Interviewer: The target is an autophagy-related protein from Tupanvirus, and its sequence is: MNKNKLTLGEKCIQIYPNKIPIIVNLKNINVTNFNNKFLVENDIEMSYVLVIIRRKIRIAHNESLCMFIGNNLVDSPDLVSTFYSKYKNQNDGCLHITVCKQNIFGK
The starting binder's sequence is: SRPVSPDEERYLRSLVERLLKELPKERLLATLRRILESKTDAEREAIVAAASPDLSEQAKRAIKGVAKMKKDFGEEAAPLIRRMMEIVEAAP

Co-folded model of the target and the binder:
């Protein structure tokens, strides 16, 4: 990374120091006009991020979603800030989350 | 209004569990009702402040989470908050 150029994530945090920049990738979920860029408070839980995302997509109300960061299932109540510190993408400074339907894994 | 999904149910139960460790059911129900009925961010900030003075940081985050749902989703938060109230009422 160029020493004199801030990543997108670094720019966001410089302006909004209590927020975490998140990039959401929907897997096998077809949503038109989905804005995949989120800026969330650093003191919320990852489970609330899923509530936010669910409200922006249309799936059957009885279907469960799951979140991954890389190959790691997000299955704990930890804060977004904890996950950001551990898993932020070094190239863009954002936390990349993949969201998919849980029943896909059952087949 | 939308039914409460499994993901939402899990989140709501986690908030209730944390809050019931530190608040009596009656106070928690009253606080949830005030948030449900609130119209402005200023009202919600006041409700949270009134509920918070002796709460742990974990419980403070939980009550702020309820206020944040109302702020983020407006009237669409009503089924979520009413579900929380049902969970509180059913608790031992």
Every structure and every binding effect discussed here is computed, and none has been measured in a laboratory. The first candidate makes three swaps in the binder: R2E and P3K in the opening loop, and D72E on helix 4. How does it compare with the starting design, our first parent?

Designer: It is a far poorer predicted binder, so the parent stays. In the parent, R2 sits near the target's R55, a like charge, while D72 hydrogen-bonds to the target's Y48. E2 finds no lasting contact, K3 still rests on H61, and E72 only grazes Y48 and I52. The longer acid at 72 may fit less well, but three swaps came together, so the blame can't be assigned.

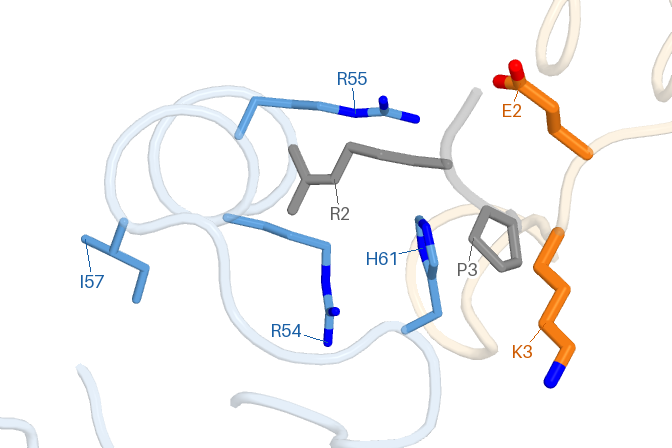
Swaps R2E and P3K, with old side chains in gray, new ones in orange and the target's R54, R55, I57 and H61 in blue. Dashes in these pictures mark polar contacts in a single prediction; the discussion ignores those that don't recur across predictions.

Interviewer: The next candidate stays on helix 4 with K68A, M69Q and D72L. What do those do?

Designer: This is again a far poorer predicted binder, and nothing is carried forward. K68 lies against the target's I44 and Y48, M69 covers Y48, and D72 hydrogen-bonds to Y48. With all three changed, the model no longer settles on a placement, so there are no new contacts to compare. One plausible reading is that alanine is too short to replace lysine's reach and leucine cannot make the aspartate's hydrogen bond.

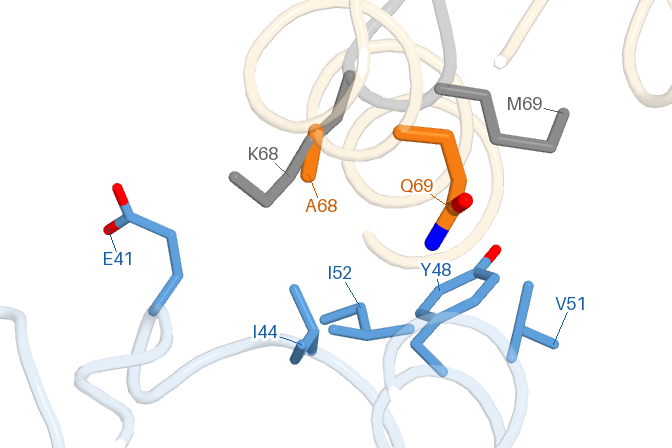
Swaps K68A and M69Q, beside the target's E41, I44, Y48, V51 and I52.

Interviewer: Now R10F on helix 1 is paired with F73W on helix 4. Does a second aromatic help?

Designer: No, the pair is a far poorer predicted binder than the parent. W73 keeps most of F73's contacts, on the target's Y48, V51 and R55, and gives up only I52. R10 made just a glancing contact with L65, and F10 makes none that lasts. E8 on helix 1 also loses its salt bridge with the target's R55. An exposed phenylalanine at 10 could be a burden, but this candidate alone can't separate the two swaps.

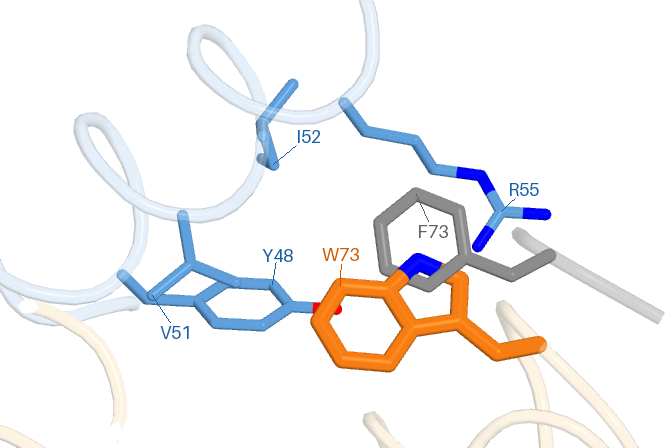
Swap F73W, beside the target's Y48, V51, I52 and R55.

Interviewer: The following candidate has R2Q and S5D in the loop and R18M on helix 1. S5D puts an acid near the target's R54. Is that useful?

Designer: The candidate as a whole is a far poorer predicted binder. D5 does form a salt bridge with R54, where S5 had made a hydrogen bond. At the other end, R18 loses its salt bridge with the target's E45, and M18 scarcely reaches that residue. Q2 has no lasting contact. Losing a positive charge opposite an acid may outweigh the new bridge, though the swaps were not tested apart.

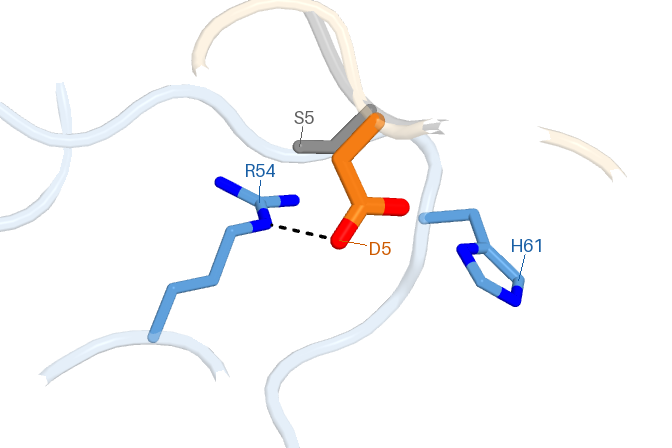
Swap S5D, beside the target's R54 and H61.

Interviewer: What about E8R on helix 1, F73I on helix 4 and L80F on helix 5?

Designer: Together they give a far poorer predicted binder, with no placement the model trusts. In the parent, E8 pairs with the target's R55 and lies on V51. F73 covers Y48, V51, I52 and R55, and L80 rests on R55. E8R would set positive charge against positive charge, and isoleucine has no aromatic ring, so either could plausibly hurt.

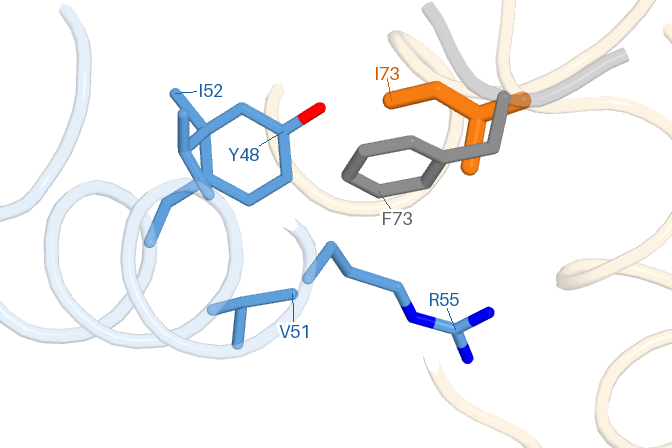
Swap F73I laid onto the earlier design's pose, beside the target's Y48, V51, I52 and R55.

Interviewer: Next, position 8 is changed alone: E8Q. The size is nearly the same, but the charge is gone. How much does that matter?

Designer: Enough to make it a poorer predicted binder, so E8 stays. The glutamate's salt bridge with the target's R55 disappears, as does its contact with V51, and Q8 leans on R54 instead. Some neighbors pick up contacts, including a hydrogen bond from D72's backbone to R55, without making up the difference. The likely reason is the lost negative charge beside an arginine.

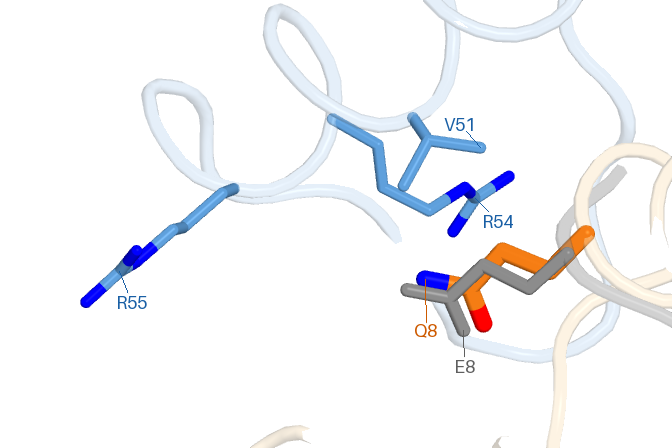
Swap E8Q, beside the target's V51, R54 and R55.

Interviewer: One helical step back is D7S, also alone. Can a small polar residue stand in for the aspartate?

Designer: Not according to the prediction: it is a poorer predicted binder. D7 forms a salt bridge with the target's R54, its side chain hydrogen-bonds to the backbone of L65, and it touches L50, S64 and L65. S7 keeps only the contact with S64. Serine is shorter and uncharged, which fits the loss of the bridge.

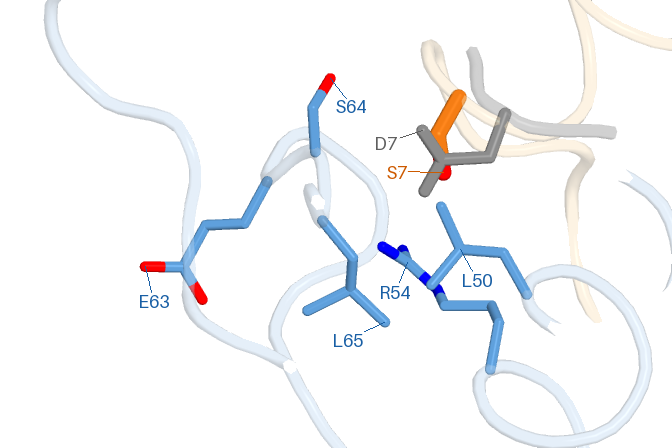
Swap D7S, beside the target's L50, R54, E63, S64 and L65.

Interviewer: F73W now returns, this time without R10F. What happens?

Designer: By itself it is a better predicted binder, and W73 becomes part of the parent. The contacts don't explain why: W73 is listed against the target's I52 and R55, while F73 also touched Y48 and V51. D7 gains a contact with R54. Tryptophan's larger aromatic surface may help, but that is a guess. The result does suggest that R10F was what hurt the earlier pair.

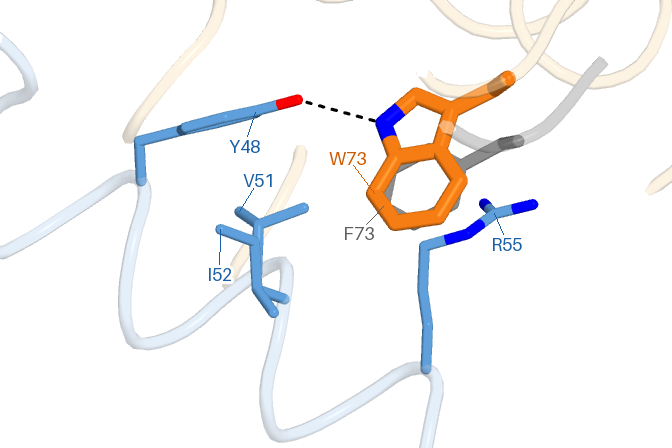
Swap F73W on its own, beside the target's Y48, V51, I52 and R55.

Interviewer: Then a candidate puts phenylalanine back with W73F, and adds P3G in the loop and A50E on helix 3. Where does that land?

Designer: It is a poorer predicted binder than the parent with W73. F73 regains its contacts with the target's Y48 and V51, while G3 makes only a faint contact with R55 and H61, and E50 touches nothing on the target. The outcome agrees with a preference for tryptophan at 73, but P3G and A50E may share the cost.

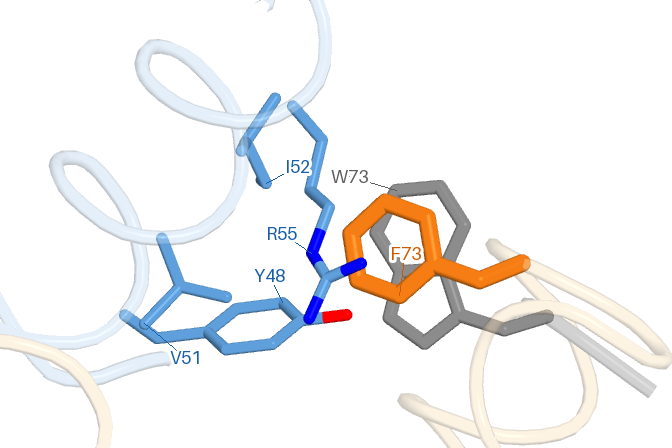
Swap W73F, beside the target's Y48, V51, I52 and R55.

Interviewer: The next one has R2P in the loop and K68R on helix 4, so position 68 keeps its positive charge. Does arginine change anything?

Designer: Yes, this is a better predicted binder, and both swaps are carried forward. K68 had a salt bridge with the target's E41 and lay on I44 and Y48. R68 keeps all of that and adds a salt bridge with D43, where the binder's K64 now forms one too. More positive charge facing two acids is a sensible explanation. Position 2 has no lasting target contact before or after, so any part played by P2 is unclear.

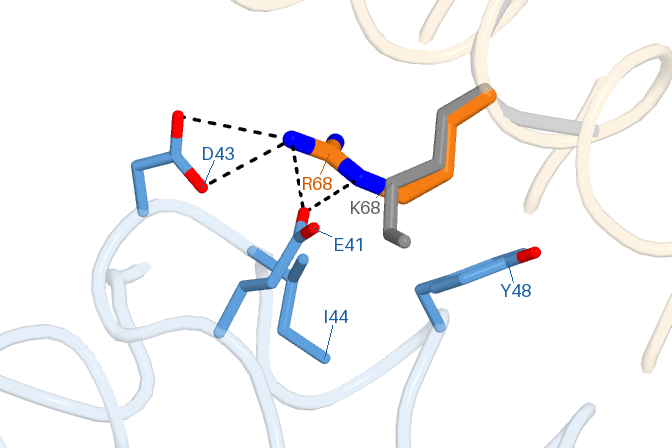
Swap K68R, beside the target's E41, D43, I44 and Y48.

Interviewer: Now S5V in the loop, D72Y on helix 4 and E76A on helix 5. What does the model make of them?

Designer: A far poorer predicted binder, without a dependable placement. The parent has S5 hydrogen-bonded to the target's R54, D72 hydrogen-bonded to Y48, and E76 in a salt bridge with R55. Valine's side chain can't hydrogen-bond and alanine carries no charge, so two of those links could not be kept. How much each swap costs is unknown.

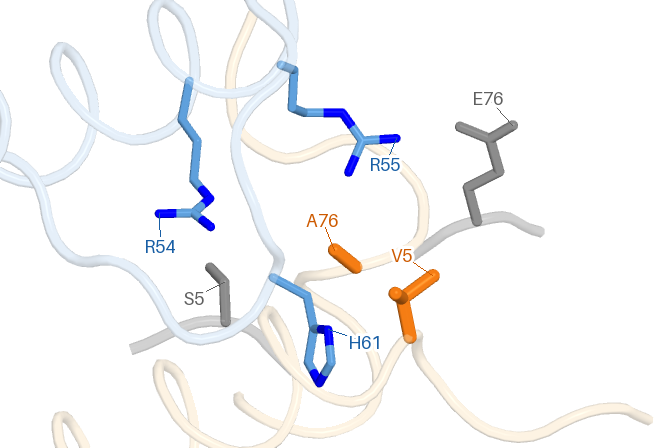
Swaps S5V and E76A laid onto the earlier design's pose, beside the target's R54, R55 and H61.

Interviewer: A related candidate has S5G, P6K at the start of helix 1, and E76M. Is it any different?

Designer: It fares much the same: a far poorer predicted binder, again with no settled placement. Glycine has no side chain to hydrogen-bond with the target's R54, and methionine can't pair with R55. P6, which rests on N62, becomes a charged lysine. The lost polar links are the likelier problem, but the bundle doesn't prove it.

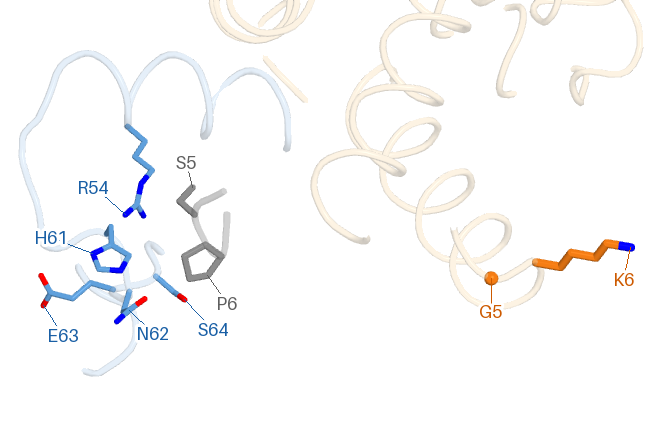
Swaps S5G and P6K laid onto the earlier design's pose, beside the target's R54, H61, N62, E63 and S64.

Interviewer: Helix 1 again, with one swap: Y11H. Y11 lies against the target's S47, Y48 and V51. Can histidine replace it?

Designer: Here it can't: the candidate is a far poorer predicted binder, and the model finds no reliable placement. Histidine is a smaller, more polar ring, so it may cover less of that surface. With no trustworthy contacts for H11, that remains an inference.

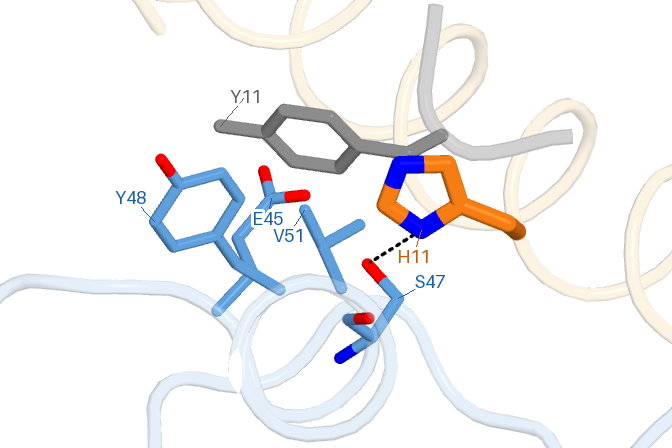
Swap Y11H, beside the target's E45, S47, Y48 and V51.

Interviewer: Back to position 73, with W73Q alone. Does the ring matter, or would a long polar side chain do?

Designer: The ring seems to matter a great deal, because this is a far poorer predicted binder. W73 touches the target's Y48, V51 and R55, while Q73 keeps only R55. E8's salt bridge with R55 goes too, and so does D7's contact with S64. P3's backbone gains a hydrogen bond to H61, which is little compensation. Glutamine has no aromatic surface to lay on Y48 and V51.

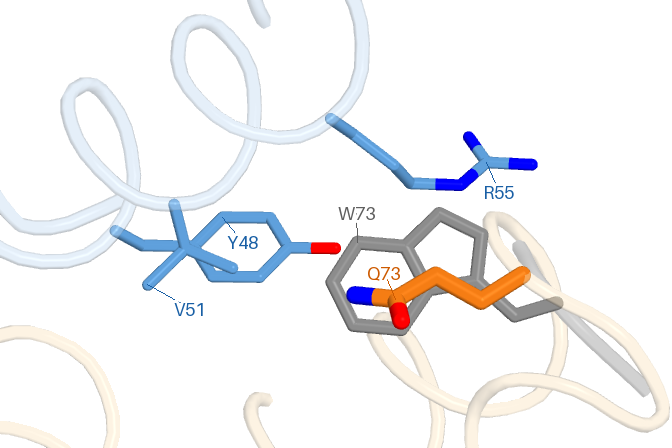
Swap W73Q, beside the target's Y48, V51 and R55.

Interviewer: Y11H comes up again, now joined by S5A. Does the company change the picture?

Designer: No, it is still a far poorer predicted binder with no firm placement. Alanine can't make S5's side-chain hydrogen bond to the target's R54, which may add to the trouble. Since Y11H alone did just as badly in kind, this candidate says little about S5A itself.

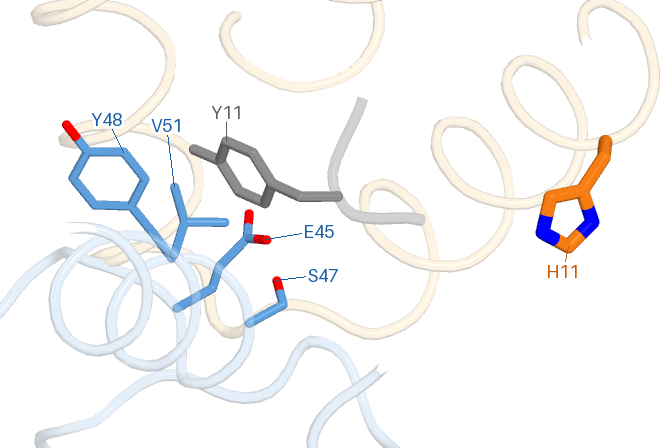
Swap Y11H laid onto the earlier design's pose, beside the target's E45, S47, Y48 and V51.

Interviewer: What if position 11 gets bigger instead? This candidate has Y11W and S14A, both on helix 1.

Designer: It is a far poorer predicted binder as well. W11 touches the same target residues as Y11: S47, Y48 and V51. The losses are elsewhere: D7's contact with R54, M69's with Y48, and E76's salt bridge with R55. S14 had only brushed E45. The bulkier ring may disturb its surroundings, but the contacts can't confirm that or separate the two swaps.

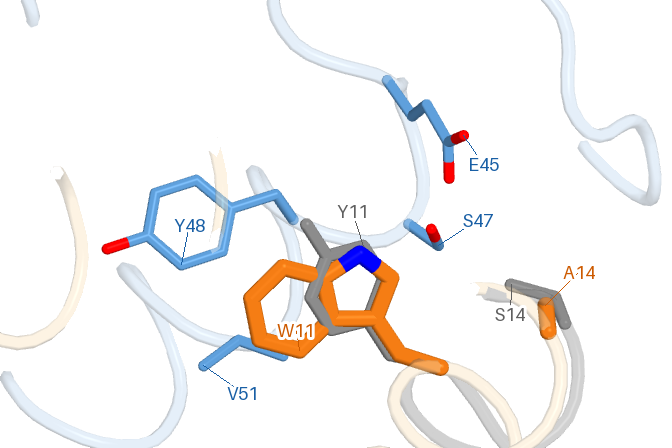
Swaps Y11W and S14A, beside the target's E45, S47, Y48 and V51.

Interviewer: Y11H appears once more, this time with E37D on helix 2 and K71R on helix 4. Is the answer still no?

Designer: This time it is a better predicted binder, and all three swaps join the parent. H11 keeps Y11's contacts with the target's S47, Y48 and V51 and adds a hydrogen bond to S47. R71 forms a salt bridge with E41, where K71 had no lasting contact, and D37 touches nothing on the target. The extra charge pairing may help histidine become acceptable, but the swaps weren't separated, so which one makes the difference is open.

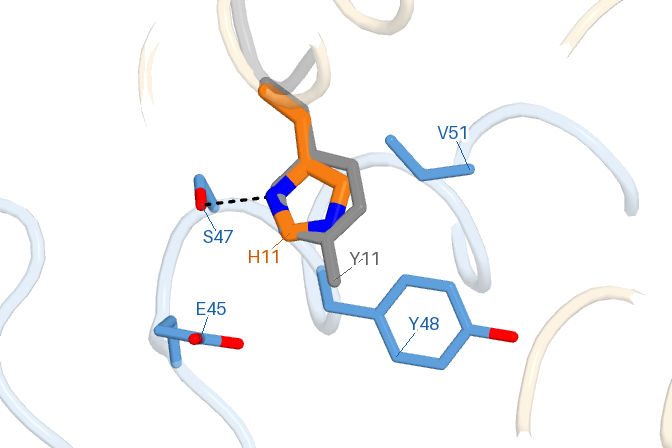
Swap Y11H in the candidate with E37D and K71R, beside the target's E45, S47, Y48 and V51.

Interviewer: The next candidate restores two earlier residues, with H11Y and W73F, and adds S5T in the loop. How does it do?

Designer: It is a far poorer predicted binder than the parent. T5 still touches the target's R54, and H61 as well, but no longer hydrogen-bonds to R54. Y11 lacks H11's hydrogen bond to S47, and R18 loses some contact with E45, though its salt bridge stays. F73 adds I52 to the residues W73 touched. Threonine's extra bulk may upset the loop, but this bundle can't show that alone.

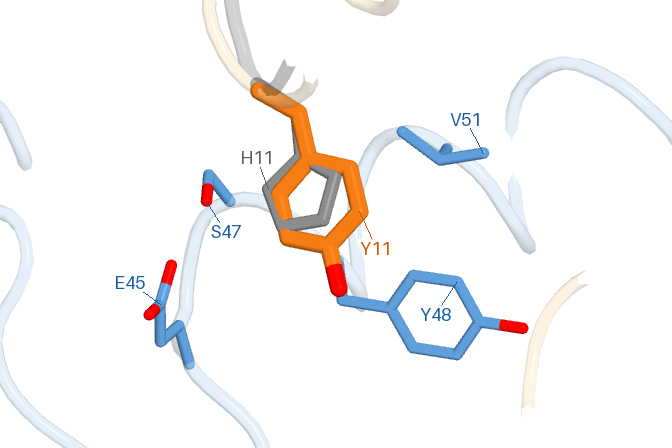
Swap H11Y in the candidate with S5T and W73F, beside the target's E45, S47, Y48 and V51.

Interviewer: And H11Y with W73F, leaving S5 alone?

Designer: That is a poorer predicted binder, though the drop is smaller than with S5T added. The contact changes at 11, 18 and 73 are the same as before, so the comparison suggests that S5T carries a cost of its own. The lost hydrogen bond to the target's S47 may contribute here, but H11Y and W73F are still tied together.

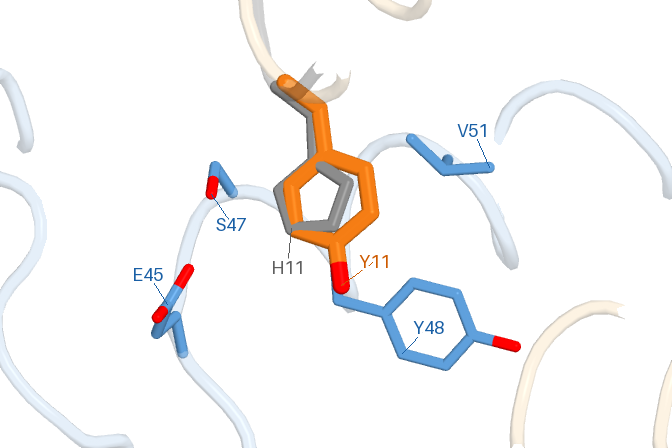
Swap H11Y in the candidate with W73F, beside the target's E45, S47, Y48 and V51.

Interviewer: So which design is the overall best?

Designer: The parent that entered that last comparison. It carries R2P, Y11H, E37D, K68R, K71R and F73W, and is a far better predicted binder than the starting design.
Its sequence is: SPPVSPDEERHLRSLVERLLKELPKERLLATLRRILDSKTDAEREAIVAAASPDLSEQAKRAIKGVARMKRDWGEEAAPLIRRMMEIVEAAP

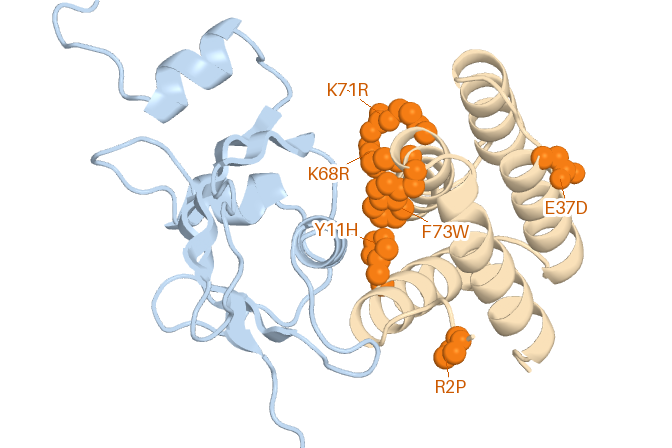
The whole final complex, with the target in pale blue, the binder in pale orange and the side chains that differ from the start as orange spheres.

Interviewer: What, then, does this target want from a binder?

Designer: The predictions favor matching three neighboring surfaces. The first is the target's basic pair, R54 and R55, which calls for acids. D7 and E8 have the clearest support, since D7S and E8Q each weaken the prediction alone. E76 also pairs with R55, but its replacements were only tried in bundles.

The second is the patch around Y48 and V51, which wants an aromatic at 73. Tryptophan beats phenylalanine in the direct test, and glutamine is much worse. Position 11 depends on its context: tyrosine serves the earlier designs, histidine fails alone, and histidine does well alongside D37 and R71. D72 hydrogen-bonds to Y48, and every bundle that replaces it does far worse, so keeping it is prudent.

The third is the acidic stretch of E41, D43 and E45, which suits positive charge. R68, R71, K64 and R18 all form salt bridges there. The arginines at 68 and 71 arrived in favorable bundles, so their individual shares are unproven.

In the loop, a small serine at 5 that can hydrogen-bond to R54 looks worth keeping. Aspartate, valine, glycine, alanine and threonine all appear in far poorer candidates, with threonine's cost the best isolated.

What to avoid is removing charge opposite R54 or R55, losing the ring at 73, or adding a phenylalanine at 10. It is also unwise to judge by contact counts alone: F73W improves the prediction while touching fewer residues, and S5D gains a salt bridge in a candidate that does far worse.